# Mutating an antibody Fv against S100-A10

A phenylalanine on the surface of a helix is the most distinctive residue of this site on protein S100-A10. Two methionines and a glutamate lie to one side of it, and a histidine, a lysine and a charged loop to the other. The binder was an antibody Fv. Nothing here was measured: the interfaces were modelled, and the effects on binding were predicted from those models.

Target sequence: MPSQLEHAMETLMFTFHKYAGDKEHLAKEDLRALMDKEFPGFLENQRDPNALDRILRDVEQSRDGRVGFQGFFSLVAGLTIACN

Starting Fv: VH: EVQLVESGGGLVQPGGSLRLSCAASGYTFSESIMHWVRQAPGKGLEWVARVFVALGRISYNQKFKGRFTLSVDNSKNTAYLQMNSLRAEDTAVYYCARKMPNWWGQGTLVTVSS VL: DIQMTQSPSSLSASVGDRVTITCRSSQSIDDSDLILEFHWYQQKPGKAPKLLIYTTDKLASGVPSRFSGSGSGTDFTLTISSLQPEDFATYFCSQETISYTTFGQGTKVEIK

This is the structural model for those sequences.
């Protein structure tokens, strides 16, 4: 029977694919939708109107505005740390 | 170009075993979610199993408990379906499919007959 | 176990008709801890299924805008606004959770 941590990791994979849609990555607008739905209020509470662009730059792997699964995991880790 | 190619189907007697392969190319296999789905002649689609490849986590349709085993070999970008104790009702085309972006192989026929 | 029931099992229609197919899930909408995704697939004879609609109402890549999906709770609908010759096929709904996937029994759309 899978552990709670294993379920959380499966949920992360499902969530990535939900917002990536019929693509292999999250584009900027997918990341916006994900942040607004899954982390409501987070972007509005930043002091920077370019917060999404900064987040995208931090998690994109190839400087192409595309966030793969690894970049998504980095985002989640960063958010988890910030909420600590 | 994305490709999923099933192989290993054929004629087998009841009680026998077969191992199906699904060779993937054209995408990052290790970050994908992949399914085995079967379709008996003239019938609907039936989910068999799924793997979250990055995690190595596998879920099965309970109907096949103990008889079918999904495994992956990341070095070959290949998933396998080991089918044991086969019965006539296991006769079907077996597809492998990537969840998202969605892509299906063309299927491999398994016939279980005396 | 979730069961998916499609209606109708088959239908006959003419080019240009509006076609509606429904799918009912046995799973309660009150289960807020369950990630549920609803998808629609098209399958032509001798071919693999093709995703049409994912996550209730989103078109898969390359799918014409005459296809649309809707629904909530346990009731989901696929609509073809103006049936074309290439749309005569069998359509399957699907429900997916983290743990399992279930398909409806299929709806065959035939030329009248």
């Amino acid at each position: 029977m899978p552990s709670q941590l294993e379920h959380a990791m499966e949920t992360l994979m499902f969530t990535f694919h939900k917002y990536a849609g019929d693509k292999e990555h999250l584009a900027k607008e997918d990341l916006r939708a994900l942040m607004d739905k899954e982390f409501p209020g987070f972007l509005e509470n930043q002091r920077d109107p370019n917060a999404l662009d900064r987040i995208l730059r931090d998690v994109e792997q190839s400087r192409d505005g595309r966030v793969g699964f690894q970049g998504f995991f980095s985002l989640v880790a960063g958010l988890t740390i910030a909420c600590n | 170009e994305v490709q999923l190619v099933e192989s290993g189907g054929g004629l087998v007697q009841p009680g026998g075993s077969l191992r199906l392969s699904c060779a993937a190319s054209g995408y990052t296999f290790s970050e994908s979610i992949m399914h085995w789905v079967r379709q008996a002649p003239g019938k609907g689609l039936e989910w068999v199993a799924r793997v979250f490849v990055a995690l190595g986590r596998i879920s099965y349709n309970q109907k096949f408990k103990g008889r079918f085993t999904l495994s992956v070999d990341n070095s070959k970008n290949t998933a396998y379906l080991q089918m044991n104790s086969l019965r006539a009702e296991d006769t079907a085309v077996y597809y492998c499919a990537r969840k998202m972006p969605n892509w299906w192989g063309q299927g491999t026929l398994v016939t279980v007959s005396s | 176990d979730i069961q998916m029931t499609q209606s109708p099992s088959s239908l006959s229609a003419s080019v240009g008709d509006r076609v509606t197919i429904t799918c009912r899930s046995s799973q309660s909408i009150d289960d807020s801890d369950l990630i549920l995704e609803f998808h629609w697939y098209q399958q032509k004879p001798g071919k693999a299924p093709k995703l049409l609609i994912y996550t209730t109402d989103k078109l898969a890549s390359g799918v014409p805008s005459r296809f649309s999906g809707s629904g909530s709770g346990t009731d989901f609908t696929l609509t073809i606004s103006s049936l074309q010759p290439e749309d005569f096929a069998t359509y399957f709904c699907s429900q997916e959770t983290i743990s399992y996937t279930t398909f409806g029994q299929g709806t065959k759309v035939e030329i009248k």

Numbering runs sequentially along each chain. Binder residues are marked VH or VL, and unmarked residues belong to the target. Each variant was built from and compared with the baseline, meaning the best design up to that point.

At the start, VH Phe52, Ala54 and Leu55 in CDR-H2 covered the target's Met13, and VH Phe52 shared Phe14 with the light-chain loops. VH Arg57 paired with Glu10, and VH Arg98 with Glu24.

## 1. VH L55K and VL I98Y

This pair was predicted to be damaging, so the starting design remained the baseline. VH Leu55 in CDR-H2 had rested against Met9, Glu10 and Met13, and VL Ile98 in CDR-L3 against Glu10, Thr11 and Phe14. The variant could not be placed reliably on the target, leaving its contacts unknown. Either the new charge or the bulkier ring could have disturbed the fit.

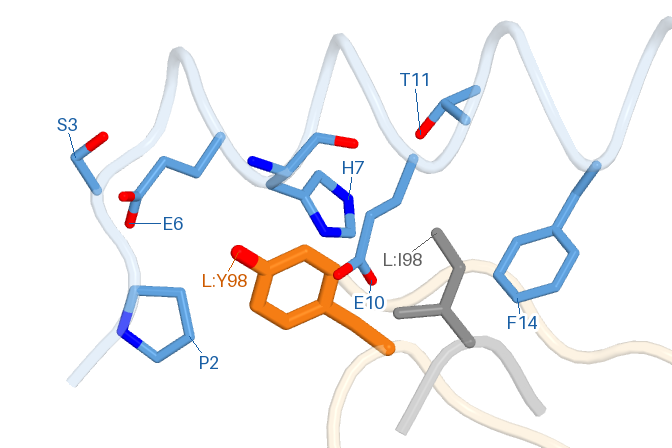
VL I98Y near the target's His7, Glu10, Thr11 and Phe14, with the old side chain gray, the new one orange and target residues blue. Only one of the repeated predictions is pictured each time, with dashes for its possible hydrogen bonds; the text goes by what most predictions agree on, which may be fewer bonds.

## 2. VH A54L

Leucine here gave a predicted gain and entered the baseline. Both the old and new side chains at this CDR-H2 position touched Met13. Leucine offers much more nonpolar surface than alanine's methyl group, so it probably covered the flexible methionine more fully.

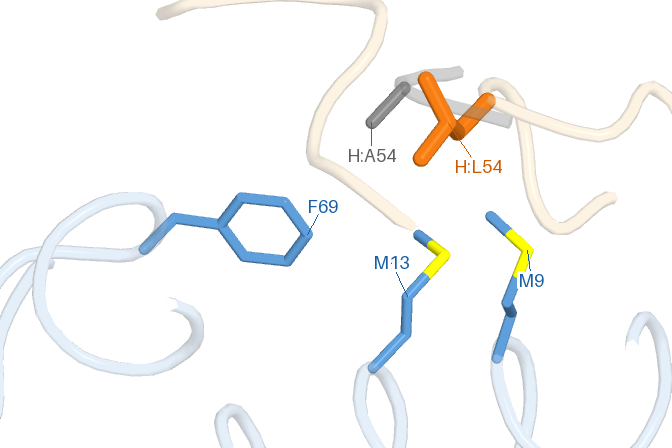
VH A54L beside the target's Met9, Met13 and Phe69.

## 3. VL S99Y

The mutation was predicted to be tolerated, with no real change, and was not kept. VL Ser99 in CDR-L3 had no consistent contact with the target, whereas tyrosine leaned against His7 and hydrogen-bonded to it. A hydrogen bond at the rim of an interface competes with water, which may explain why it added so little.

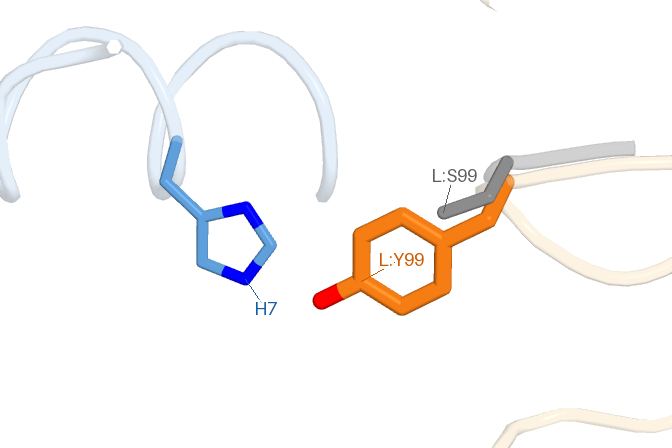
VL S99Y next to the target's His7.

## 4. VH E31H/R50D and VL I35M

A large predicted loss ruled this variant out. VH Glu31 in CDR-H1 had touched Phe69 and made a backbone hydrogen bond with His17, and VL Ile35 in CDR-L1 had touched Phe14. VH Arg50 in CDR-H2 had no persistent target contact at this stage. No trustworthy complex emerged for the variant. Reversing a charge near an acidic helix face was a plausible problem, but the mutations could not be separated.

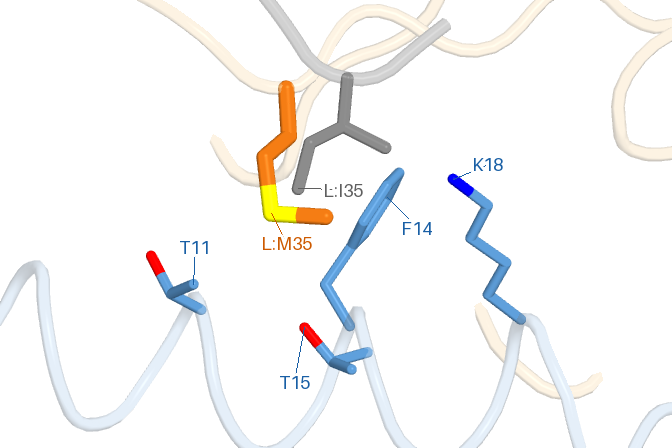
VL I35M with the target's Thr11, Phe14, Thr15 and Lys18.

## 5. VH R57S and VL I35L/E96I

Together these were predicted to be advantageous, and all three joined the baseline. In CDR-H2, VH Arg57 had touched Pro2 and formed a salt bridge with Glu10. Serine stayed against Glu10 and hydrogen-bonded to it instead. VL Leu35 preserved the contact with Phe14, while VL Ile96 in CDR-L3 only grazed the ring that glutamate had lain against.

Removing a carboxylate from beside a hydrophobic ring may have helped, although no mutation could be credited individually. The design evidently could do without that particular salt bridge.

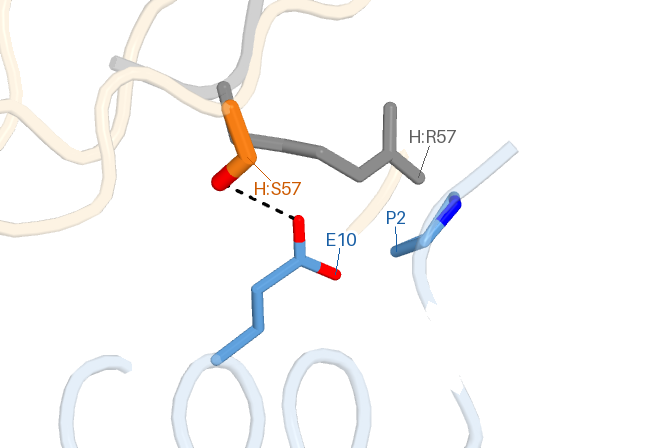
VH R57S beside the target's Pro2 and Glu10.

## 6. VH S32Q/F52K and VL S61Y

The combination was predicted to be severely damaging and was discarded. VH Phe52 had spanned Glu10, Met13 and Phe14, while VH Ser32 in CDR-H1 had only brushed Met13 and His17. VL Ser61 in CDR-L2 had hydrogen-bonded to Asp22 through both backbone and side chain. The new binding geometry was too uncertain to interpret. Replacing a central aromatic ring with a charged chain was the likeliest cause, though the lost serine hydroxyl could also have mattered.

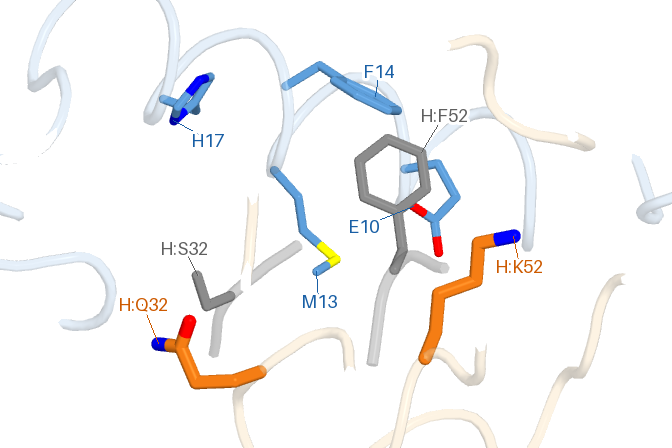
VH F52K and S32Q with the target's Glu10, Met13, Phe14 and His17.

## 7. VH L55R and VL Y54N

These mutations were predicted to be tolerated, and the baseline stayed as it was. VH Arg55 retained leucine's contact with Met9 and formed a salt bridge with Glu6, but gave up Glu10 and Met13. In the framework, VL Asn54 lost the contact tyrosine had made with Gly21. VH Met100 also shifted from Gly21 and Asp22 toward Phe14 and His17, and VH Trp103 met Asp22.

The gains and losses may have cancelled. This also suggested that positive charge at VH 55 was not by itself the explanation for variant 1.

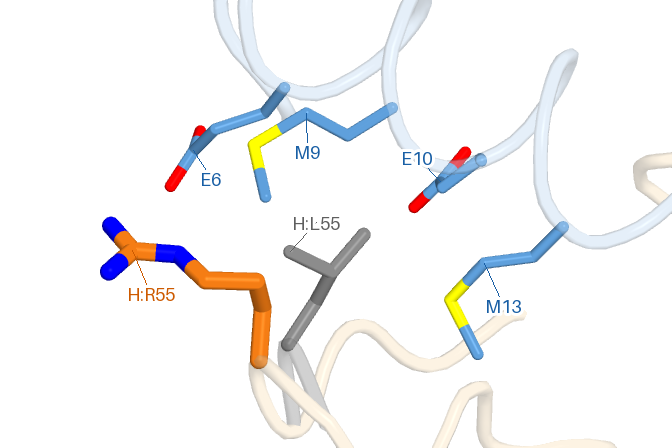
VH L55R among the target's Glu6, Met9, Glu10 and Met13.

## 8. VH S32D/M100L

The result was a predicted gain, and both mutations were carried forward. In CDR-H3, VH Met100 had touched Gly21 and Asp22, and leucine retained only Gly21. VH Asp32 exchanged serine's faint contacts for a place near Glu24, where like charges would normally repel.

Neither local change explained the improvement. It may have come from the surroundings settling differently, since VH Lys99 gained a hydrogen bond to His17, VH Asn102 reached Asp22 and VL Ile98 reached His7.

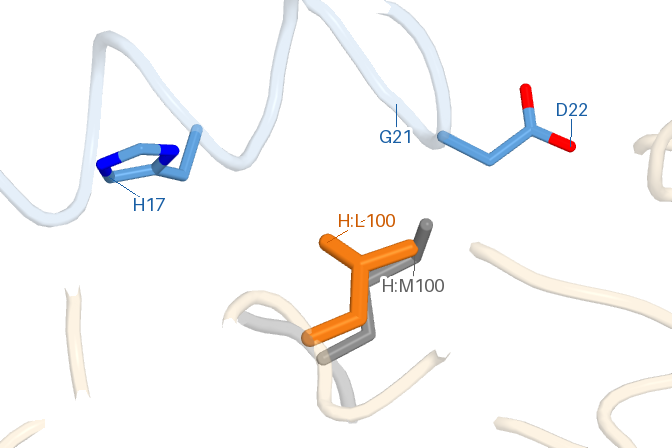
VH M100L near the target's His17, Gly21 and Asp22.

## 9. VH R50W/L55I and VL Y54V

This set brought a large predicted loss and was dropped. VH Arg50 had by now formed a salt bridge with Glu10, which tryptophan traded for contact with Phe14. VH Ile55 touched Glu6 and Met9 but no longer Glu10 or Met13, and VL Val54 stayed against Gly21.

Although VH Leu100 picked up His17 and Asp22, VH Glu31 lost its backbone bond to His17, VH Leu54 left Phe69, and VH Ser57 no longer pressed against Glu10. The spread of these losses suggested that the heavy chain sat less well overall.

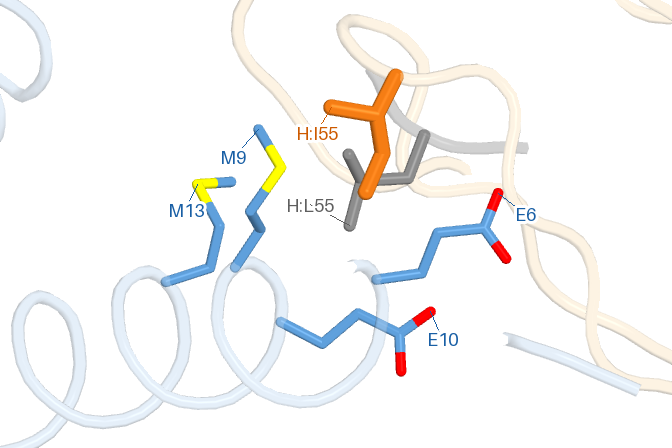
VH L55I with the target's Glu6, Met9, Glu10 and Met13.

## 10. VH L55P

Proline was predicted to be tolerated but offered no advantage, so leucine stayed. Its nonpolar ring preserved the contacts with Met9 and Met13 and touched Glu6 in place of Glu10. Neighbouring VH Leu54 also reached Met9. The salt bridge between VH Arg50 and Glu10 disappeared without a net penalty, so losing that bridge was probably not the whole story in variant 9.

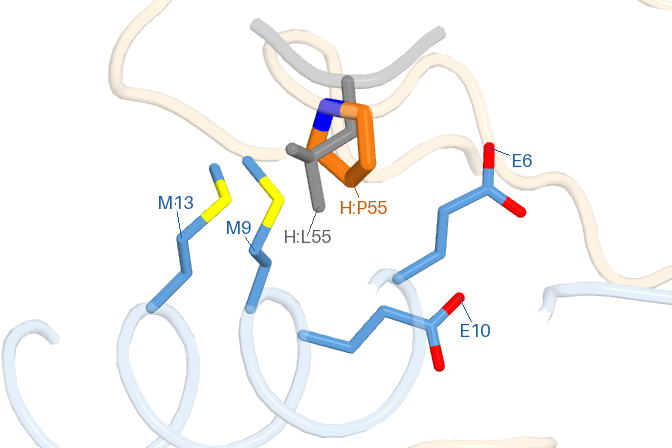
VH L55P alongside the target's Glu6, Met9, Glu10 and Met13.

## 11. VH R50Y/S57R

The prediction for this pair was strongly damaging, and neither mutation was retained. VH Tyr50 gave up the salt bridge with Glu10 and found no lasting contact. The restored VH Arg57 lay against Pro2 and Glu10, but it neither paired with the glutamate nor replaced serine's hydrogen bond. VH Lys99 also moved from His17 toward Asp22.

Glu10 thus lost both polar partners while remaining covered. Shielding a carboxylate from water without compensation is costly, which could account for the result.

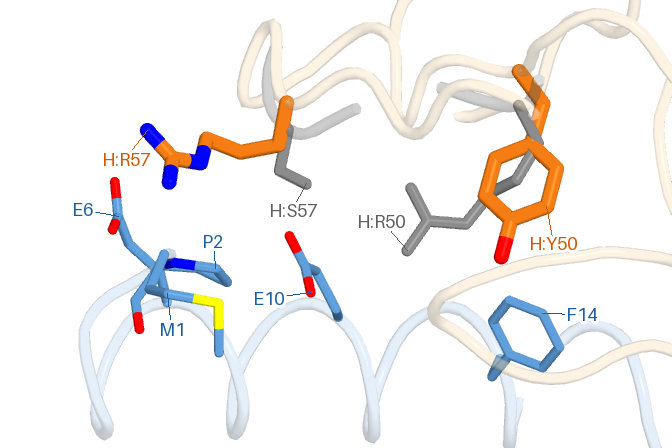
VH S57R and R50Y near the target's Pro2, Glu6, Glu10 and Phe14.

## 12. VH P101I and VL E37V

This variant was predicted to be advantageous and became the baseline. VL Glu37 in CDR-L1 had touched Phe14 and formed a salt bridge with Lys18, whereas valine simply rested against Lys18. VH 101 in CDR-H3 made no regular target contact as either proline or isoleucine.

Its neighbours moved, however. VH Leu100 left Gly21 for Phe14 and His17, and VH Lys99 shifted toward Asp22, while VH Ser57 loosened against Glu10. Removing proline may have freed the loop, and removing glutamate may have made room for leucine beside Phe14. Either could have outweighed the lost salt bridge.

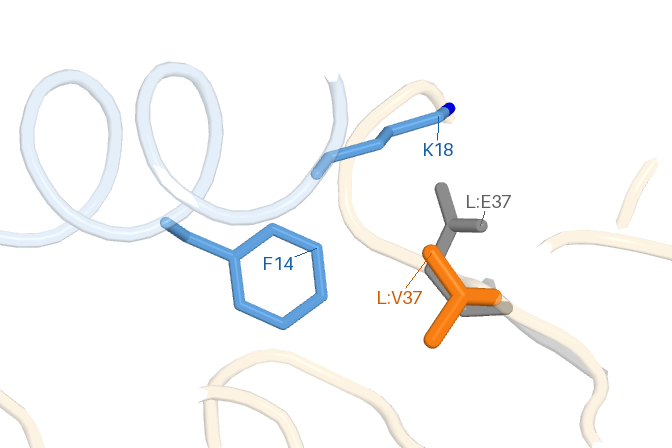
VL E37V beside the target's Phe14 and Lys18.

## 13. VH F52R

Arginine produced a predicted loss and was rejected. It kept phenylalanine's contacts with Glu10 and Met13 and added a salt bridge to Glu10, but it no longer touched Phe14. VH Arg50 lost its own bridge to Glu10, so one ion pair merely replaced another. As a lone mutation, this was good evidence that the position favored phenylalanine, probably for its fit against the target's ring.

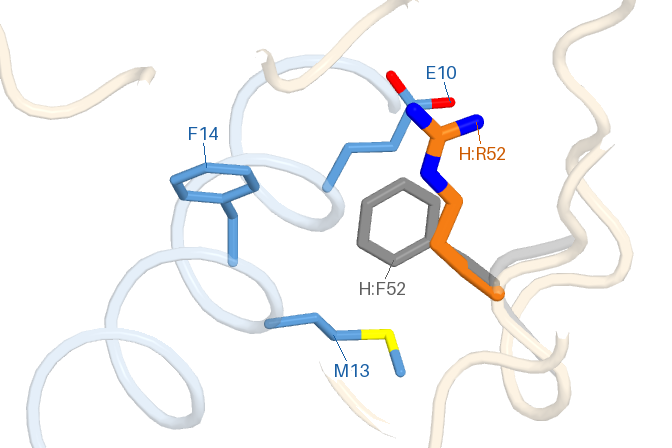
VH F52R with the target's Glu10, Met13 and Phe14.

## 14. VH I33T/F52H

Predicted to be damaging, this pair left the baseline unchanged. VH Thr33 in CDR-H1 lost isoleucine's contact with His17, and VH His52 held on to Met13 but not Glu10 or Phe14. VH Leu54 also came away from Met13 and Phe69, and VL Tyr54 met Asp22 as VH Lys99 left it. Both replacements were smaller and more polar, and together they apparently left the helix less well covered.

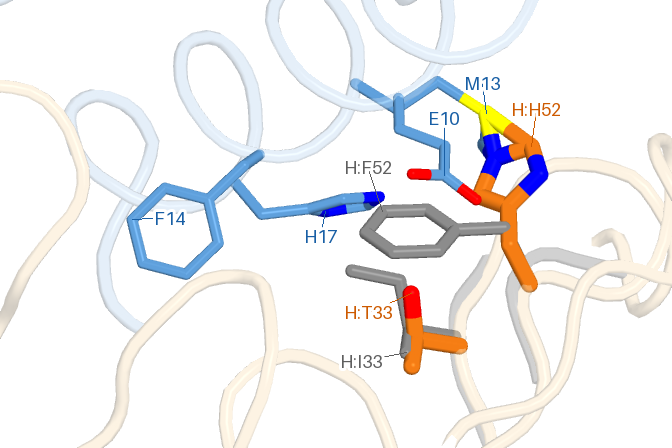
VH F52H and I33T near the target's Glu10, Met13, Phe14 and His17.

## 15. VH L100Y and VL L36S

The predicted loss was large, and the variant was set aside. VH Tyr100 matched leucine's contacts with Phe14, His17 and Lys18 and added a hydrogen bond to the Phe14 backbone. VL Ser36 in CDR-L1 lost the backbone hydrogen bond that leucine had made with Lys18, and it only skimmed that residue and Phe14.

VH Lys99 shifted from Asp22 toward His17, and VH Phe52 lost Phe14. The larger tyrosine may have crowded out that ring contact, or serine may have let CDR-L1 change shape.

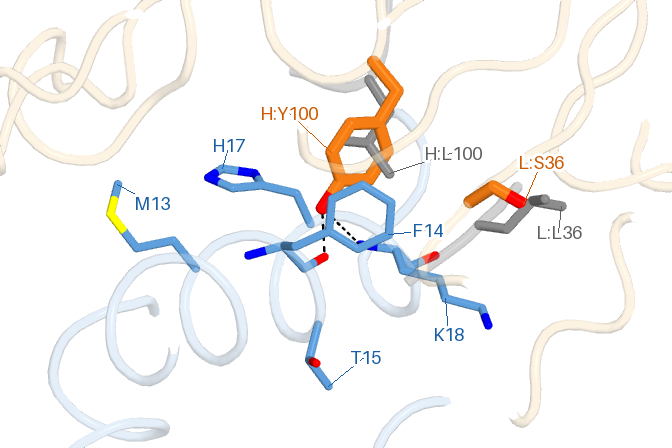
VH L100Y and VL L36S around the target's Met13, Phe14, His17 and Lys18.

## The final design

The best design was variant 12, carrying VH S32D/A54L/R57S/M100L/P101I and VL I35L/E37V/E96I. It showed a large predicted gain over the start, and its interface was modelled with confidence.

Final Fv: VH: EVQLVESGGGLVQPGGSLRLSCAASGYTFSEDIMHWVRQAPGKGLEWVARVFVLLGSISYNQKFKGRFTLSVDNSKNTAYLQMNSLRAEDTAVYYCARKLINWWGQGTLVTVSS VL: DIQMTQSPSSLSASVGDRVTITCRSSQSIDDSDLLLVFHWYQQKPGKAPKLLIYTTDKLASGVPSRFSGSGSGTDFTLTISSLQPEDFATYFCSQITISYTTFGQGTKVEIK

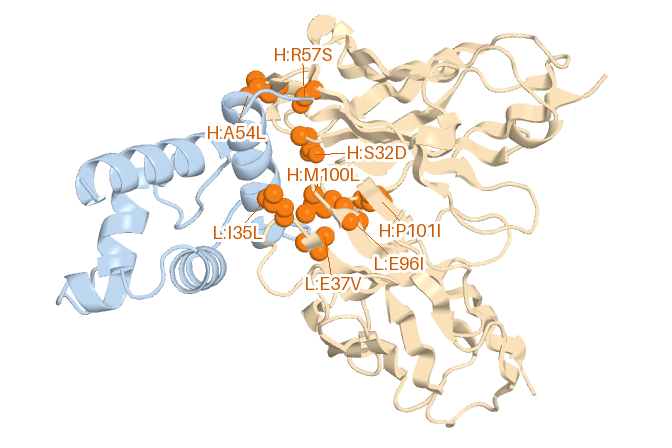
The whole final complex, with the target pale blue, the binder pale orange and the side chains that differ from the start as orange spheres.

## What this target wants from a binder

The predictions favored nonpolar coverage of Met13 and Phe14. The clearest evidence was for phenylalanine at VH 52 and leucine at VH 54, each supported by a single mutation. VH Leu100 and VL Ile98 completed the surroundings of Phe14, while VH Ile33 covered His17 and VL Val37 met Lys18. VH 55 was more forgiving, accepting proline or, in combination, arginine.

Polar groups lined this core. Glu10 was served by VH Arg50 and the small hydroxyl side chain of VH Ser57. VH Lys99 hydrogen-bonded to His17 and the backbones of Gly21 and Lys23, and VH Arg98 paired with Glu24. The backbones of VH Glu31, VL Leu36 and VL Ser61 bonded to His17, Lys18 and Asp22, respectively.

The predictions argued against charged or polar replacements at VH 52 and against leaving Glu10 without a polar partner. Every variant that replaced VH Arg50 fared much worse, though always alongside other mutations. A new salt bridge or hydrogen bond was not enough to bring a predicted gain, especially when VH 52 lost contact with Phe14.